# Side-chain requirements of a minibinder for UPF0102 protein BN622_01259

The site on UPF0102 protein BN622_01259, from Oscillospiraceae, posed a mixed chemical problem. A strand offered backbone groups for hydrogen bonding, while the neighbouring helical surface set leucines and tyrosines among charged side chains. Covering such a surface means displacing water from polar and nonpolar groups alike.

The target sequence was: MQQSRSEIGKLGEELTAYYLKRSGYEILRRNFRIKGGEIDIIASKDGIIAFVEVKTRDISAFEHGAQAVNVRKRSLIIRAAQEYSYRYPHEMQPRFDVAEVTVRDGRAVGLKYFDNAFCAESDSSL

The 79-residue minibinder began as: QEIRFQDADSLSPEQKAQLEAAGKEKLGEDVEPYSVSEDGDMFIALADTEEGTYLFLAKKDPNGKITVEEASLLYSPNQ

Structure prediction before any mutation:
């Protein structure tokens, strides 16, 4: 039986969290929200703080082709990361990552992890 | 960097039986693996049980024996 959209999203976040922990990251926060912005996972390793967007895609019918995080979404993520860093000061180097989790009929097909998928400097400059 | 899942039936019969046995030992109930991903001496497995769907992190020792290191419930339709 097919899993619901919220179950597919939970699968994607849990799989990404396991990938990060297995890769040596410490999970600092999940589902950090501000007005107009959200970060799915915040994790750290070796002086890097990674702000991770999890994209869960069901390839059975509804989503076609992998897409980078669009410019509007990048701006919202960057804003949330700035707020997180203001609220919880740190000395780590920020990095913006994307985890692409693909499912088919409620079953995981794969996870692709893109470290440094975009930069705040290129998006924040006008 | 990626995790790619294959159908659990792509495992040898021996490996699949070991994963089922290790999962049952860990959880105390029958497990039905349906997807696996091998990463060195580690397996990531998704399995159905009576209680729900689990994510297993399993390790293969030098003798080829599989043990479950961690189990995490992803979804439970019950309670």
């Amino acid at each position: 039986m097919q899993q619901s959209r919220s179950e597919i999203g939970k699968l994607g976040e849990e799989l990404t969290a396991y990938y990060l922990k297995r890769s040596g990251y410490e999970i600092l926060r999940r589902n950090f929200r501000i007005k107009g912005g959200e970060i799915d996972i915040i994790a750290s390793k070796d002086g890097i703080i990674a702000f991770v967007e999890v994209k869960t895609r069901d390839i059975s019918a509804f989503e076609h082709g992998a897409q980078a995080v669009n410019v509007r979404k990048r701006s919202l993520i960057i804003r949330a990361a700035q707020e997180y860093s203001y609220r919880y000061p740190h000395e780590m180097q920020p990095r913006f990552d994307v985890a692409e989790v693909t499912v088919r009929d409620g079953r995981a097909v794969g996870l692709k992890y893109f470290d440094n998928a975009f930069c705040a400097e290129s998006d924040s400059s006008l | 960097q990626e995790i790619r899942f294959q159908d659990a039936d792509s495992l040898s019969p021996e490996q699949k039986a070991q994963l089922e046995a290790a999962g049952k030992e860990k959880l105390g109930e029958d497990v039905e693996p349906y997807s696996v991903s091998e990463d060195g001496d580690m397996f990531i497995a998704l399995a159905d049980t009576e209680e729900g769907t689990y994510l297993f992190l399993a390790k293969k020792d030098p003798n080829g024996k599989i043990t479950v290191e961690e189990a995490s419930l992803l979804y439970s339709p019950n309670q």

Each trial applied one or more swaps to the binder and compared the variant with the reference, the best design up to that point. All structures and binding outcomes were predictions from a modelled interface, and none was measured.

## The starting interface and its margins

Initially, the binder's first strand paired with the target strand through backbone hydrogen bonds, while its other strands reached target side chains including E7, L11, Y18 and R22.

In trial 1, Y34F was predicted to be neutral as far as binding went. Both rings, on the binder's second strand, lay against target R107, suggesting that the hydroxyl added little in this setting. The starting design remained the reference.

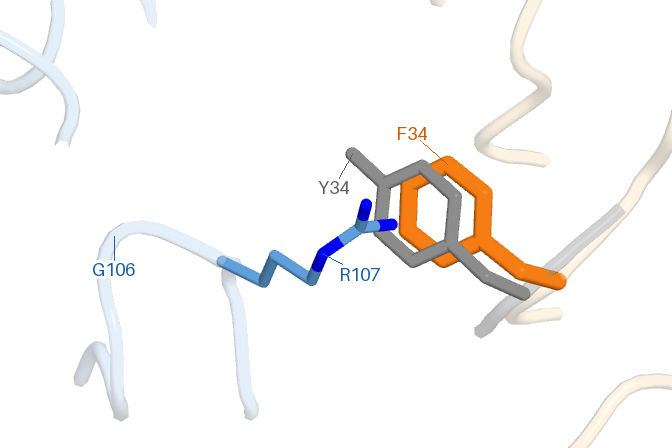
Y34F beside target G106 and R107, with the old side chain in gray, the new one in orange and target residues in blue. The close-ups each come from a single predicted structure, whose polar contacts are dashed; a bond that most other predictions lack is treated as absent in the text.

Trial 2 set I44K against the reference, and the computed result was worse. Binder I44, on the third strand, had only grazed target L15, and the variant could not be placed reliably on the target. A charge may have been costly so near a nonpolar surface. Isoleucine was retained.

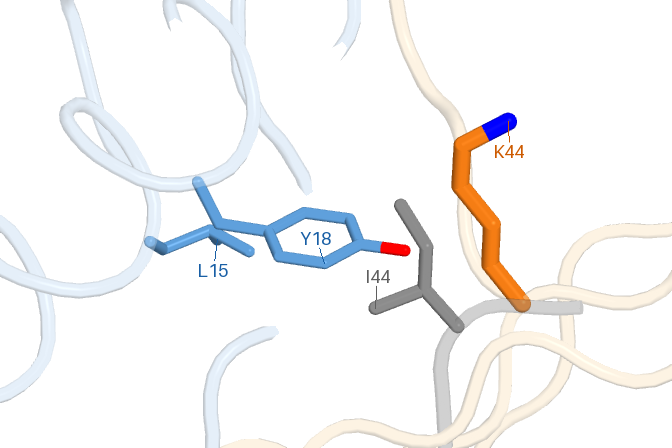
I44K near target L15 and Y18.

Trial 3 evaluated F5P+D39S+L74I, which was predicted to bind far more weakly and was discarded. Binder F5 had contacted target L15, A108 and V109 and shared a backbone hydrogen bond with the last of these. Binder D39 had formed a salt bridge with target R22, and binder L74 had rested on target L11 and E14. No dependable arrangement emerged for the variant. Proline lacks an amide hydrogen and could have disrupted strand pairing, although its effect was not isolated.

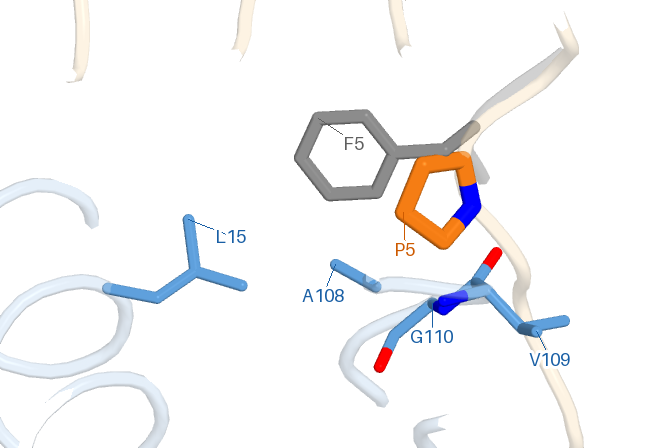
F5P, with the variant laid onto the earlier design's pose, near target L15, A108, V109 and G110.

Grafting E70D onto the reference in trial 4 left its modelled grip essentially unchanged. Neither acid made a lasting target contact from this fifth-strand position, so shortening the side chain presumably cost nothing. Such ties were not carried forward.

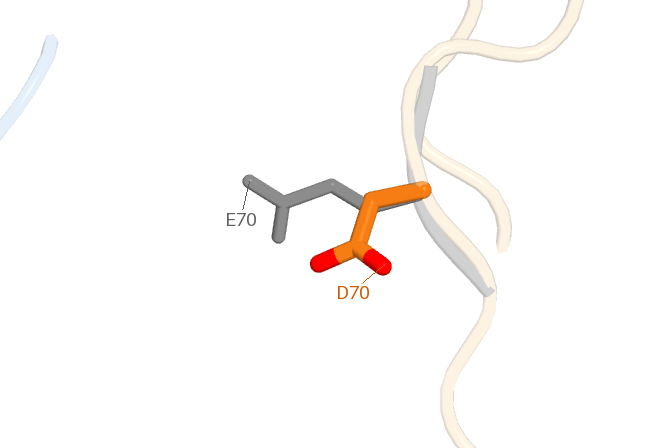
E70D, with the old binder laid onto the new pose and no target residue close enough to draw.

With L74M, in trial 5, the target was expected to be held about equally tightly. Methionine preserved the fifth strand's contacts with target L11 and E14, as might be anticipated for a nonpolar residue of similar size. Binder L55 also reached target L15, without evident benefit.

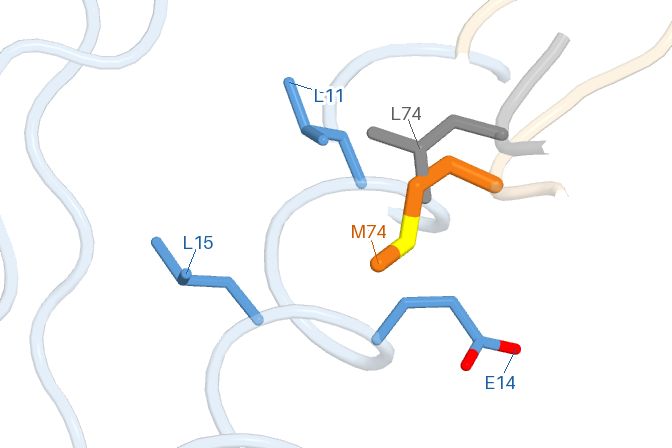
L74M beside target L11, E14 and L15.

After E29V, in trial 6, the predicted affinity was about the same. This binder loop position engaged the target with neither side chain, which probably explained why its charge was dispensable.

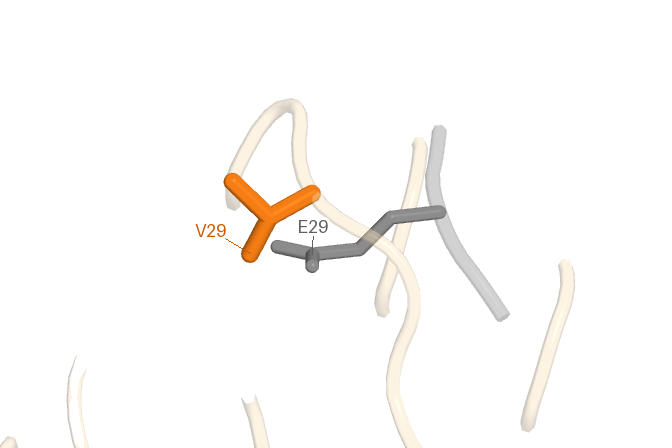
E29V, with no target residue close enough to draw.

## The paired strand and the charged helical surface

In trial 7, E2D+I3Y+S35F was strongly detrimental to predicted binding and was dropped. Binder E2 had lain against target K112, binder I3 had touched target Y19 while pairing with the backbone of target L111, and binder S35 had brushed target A108. The variant yielded no trustworthy complex. Either new aromatic ring might have crowded the strand junction, but the responsible swap could not be identified.

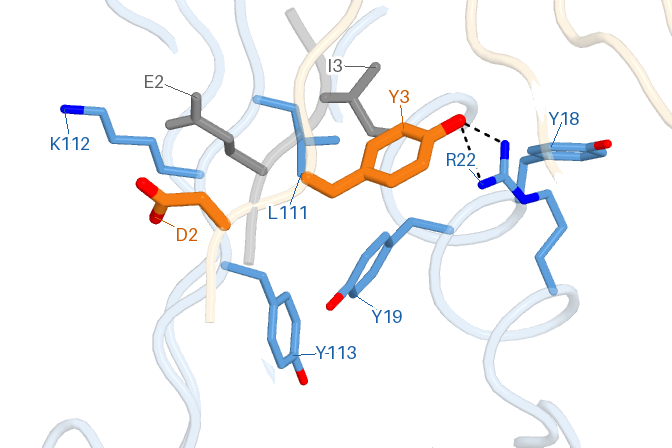
I3Y and E2D among target Y18, Y19, R22, L111, K112 and Y113.

Trial 8 compared D39N with the reference and returned an equivalent prediction. The neutral amide on the second strand gave up the salt bridge and packing with target R22, while binder L55 gained contact with target L15. The ion pair may have been worth little, as is common near solvent, or its loss may have been offset.

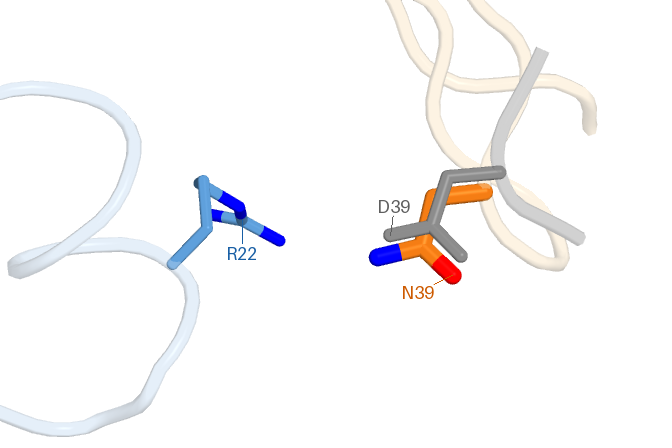
D39N near target R22.

Trial 9 evaluated Q1N+F5L+S72K, and this binder was predicted to bind more strongly, becoming the reference. On the fifth strand, binder S72 had scarcely reached target E14, whereas the longer, cationic lysine lay against it and formed a salt bridge, despite the like charge of target R30 nearby. Binder L5 kept the contacts with target A108 and V109, including the backbone bond, but no longer touched target L15. Binder N1 retained packing with target Y19 and pairing with target Y113, although the hydrogen bond to the former was absent in this model. The salt bridge was a plausible source of the gain, but the swaps were not tested separately.

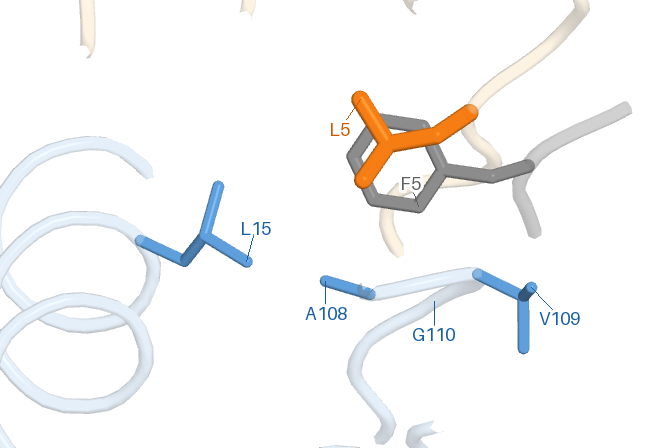
F5L beside target L15, A108, V109 and G110.

## The binder's second strand

Introducing P33V in trial 10 improved the modelled grip, and the swap was kept. Neither residue made steady contact with the target. Elsewhere, binder I3 gained packing against target L111, and binder Y34 lost its packing against target R107. Valine generally suits a strand better than proline, so the benefit may have been conformational; the contacts alone did not explain it.

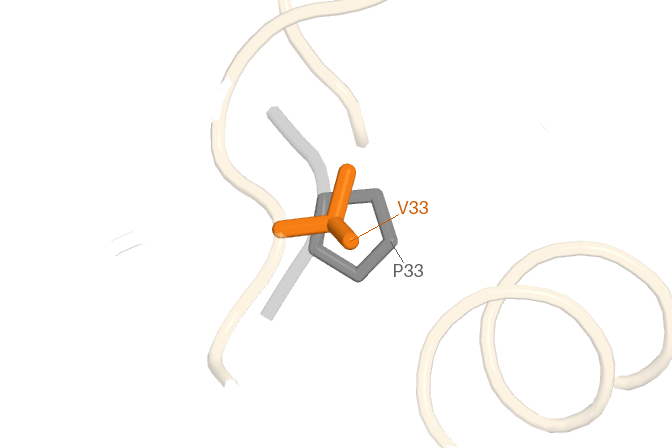
P33V, with no target residue near enough to be shown.

With S35Q, in trial 11, the target was expected to be held more tightly. Serine had no persistent partner in the reference. Glutamine hydrogen-bonded to target Q3 and the backbone of target A108 and lay along target R107, apparently because its longer polar side chain spanned a gap that serine could not. Binder Y34 also met target M1, while target R22 gained packing from binder M42 and a backbone hydrogen bond from binder D39. This variant became the reference.

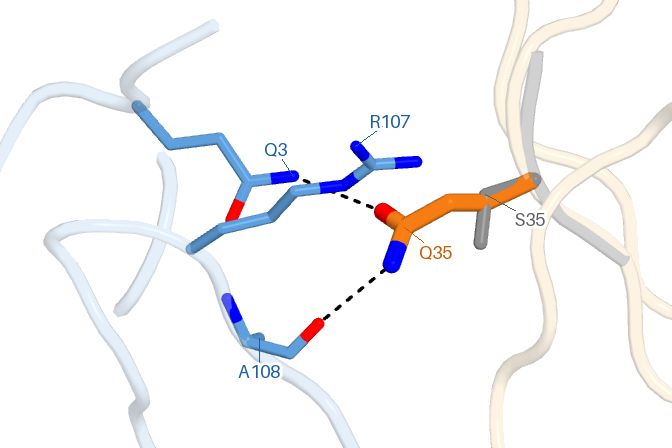
S35Q beside target Q3, R107 and A108.

## Around target Y18 and R22

After L57F, in trial 12, the computed affinity was about the same. Either side chain on the fourth strand rested against target Y18. Binder T53 gained a hydrogen bond to target E7 and binder L55 reached target L11, but binder D39 lost its hydrogen bonds to target Y18 and R22. These changes may have cancelled, and leucine stayed.

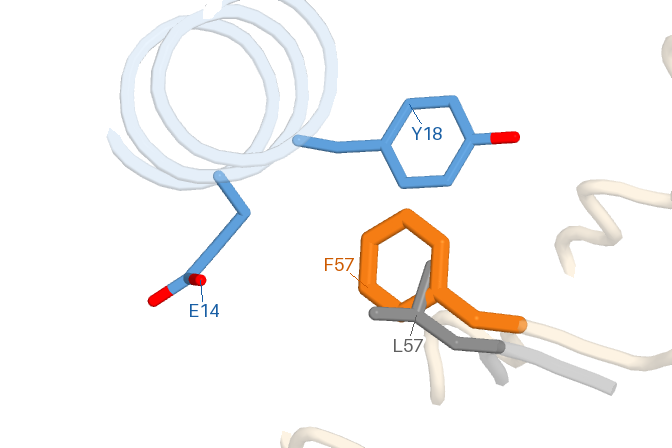
L57F beside target E14 and Y18.

For predicted binding, M42H in trial 13 was neutral. Histidine preserved the third strand's packing against target R22 and added a hydrogen bond to it. Binder L55 again reached target L11 and binder D39 lost the same hydrogen bonds, suggesting an exchange of interactions with no net advantage.

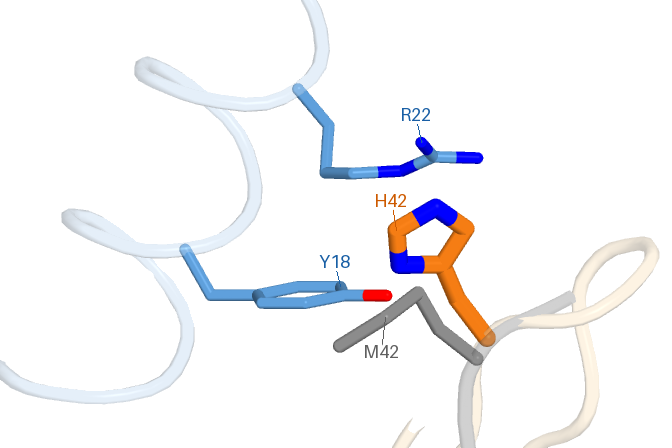
M42H beside target Y18 and R22.

Trial 14 set M42R against the reference, and the two were computed to be roughly equivalent. Arginine still lay against target R22 despite their like charges, and the hydrogen bonds of binder D39 were again lost. Flexibility and access to water may have softened the repulsion. Methionine remained in place.

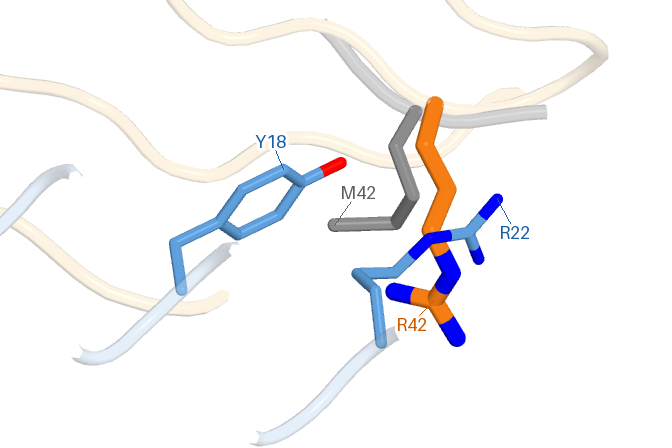
M42R beside target Y18 and R22.

## Contacts near the binder's termini

Trial 15 evaluated N1Y+L5A+L74Q, which was predicted to bind far more weakly and was rejected. In the reference, binder N1 had hydrogen-bonded to target Y19 and paired with target Y113, binder L5 had covered target A108 and V109, and binder L74 had met target K10 and L11. The variant's placement was uncertain. Alanine offers less nonpolar surface, glutamine adds polarity and tyrosine adds bulk, so any of the swaps could have contributed.

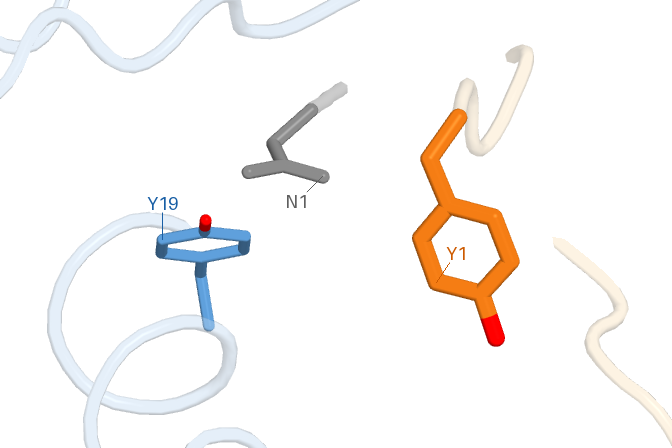
N1Y near target Y19, with the variant laid onto the earlier design's pose.

Grafting I3V onto the reference in trial 16 loosened its predicted grip, so isoleucine was kept. Binder I3 had fitted against target L15, Y18 and L111. Valine maintained the backbone pairing and touched target Y18, Y19 and L111, but no longer reached target L15. Binder D39 also lost its hydrogen bonds, binder M42 left target R22, and binder K72 approached the like charge of target K21. Removing a single methylene group seemed to underfill this nonpolar patch and disturb its surroundings.

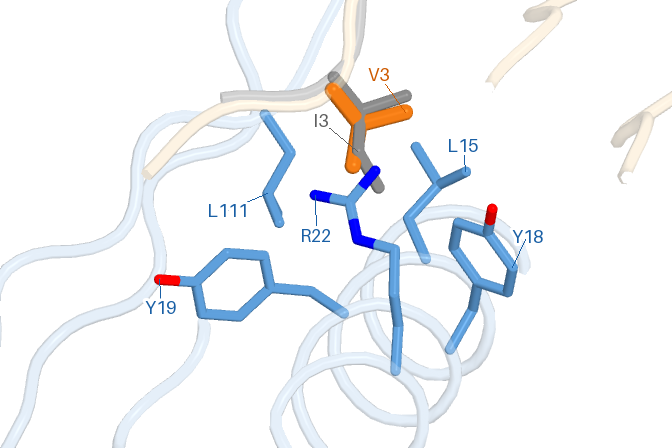
I3V among target L15, Y18, Y19, R22 and L111.

With E2D+M42L+Y75R, in trial 17, the target was expected to be held about as tightly as before, and the reference stood. Binder D2 exchanged packing against target K112 for contact with target Y19 and hydrogen bonds to the backbones of target L111 and Y113. Binder L42 stayed against target R22, and binder R75 added a salt bridge to target E7. Meanwhile, binder N1 met target K112 but lost its pairing with target Y113, and binder D39 lost its hydrogen bonds. Gains and losses may have balanced.

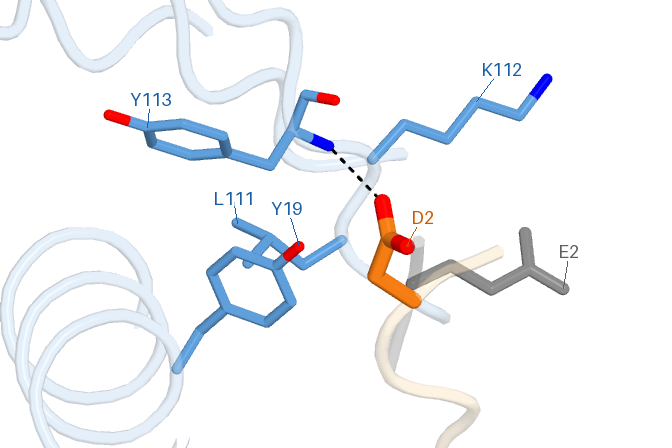
E2D near target Y19, L111, K112 and Y113.

## The interface as a whole

The best design was the variant from trial 11. It carried Q1N+F5L+P33V+S35Q+S72K and was predicted to bind far better than the starting design, with a confidently modelled interface.

Its sequence was: NEIRLQDADSLSPEQKAQLEAAGKEKLGEDVEVYQVSEDGDMFIALADTEEGTYLFLAKKDPNGKITVEEAKLLYSPNQ

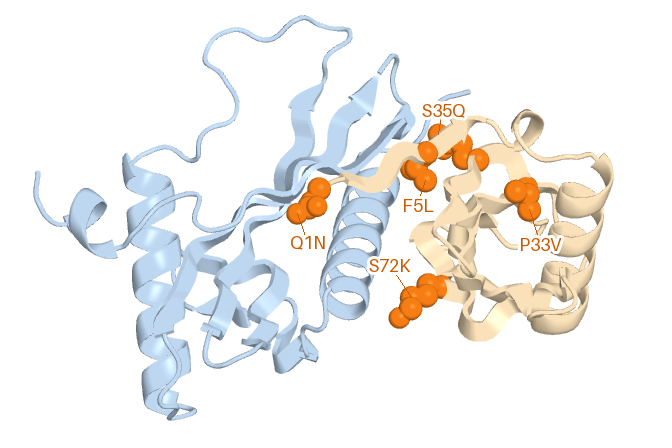
The whole final complex, with the target in pale blue, the binder in pale orange and side chains that differ from the start as orange spheres.

The predictions favored a binder whose positions 1, 3 and 5 paired with the backbone of target Y113, L111 and V109. Isoleucine was preferred to valine at binder position 3, and sizeable nonpolar residues suited positions 5 and 74. On the binder's second strand, the models favored valine over proline at 33 and a glutamine at 35 that reached target Q3 and A108. Lysine at binder position 72, opposite target E14, belonged to a favorable combination, whereas positions 29, 34, 39, 42, 57 and 70 tolerated the single swaps tried.

The predictions argued against lysine at binder position 44, beside target L15, and against shortening position 3. With less certainty, since the evidence came from combined swaps, they also warned against proline or alanine at binder position 5, aromatic bulk at 1, 3 or 35, and a polar residue at 74.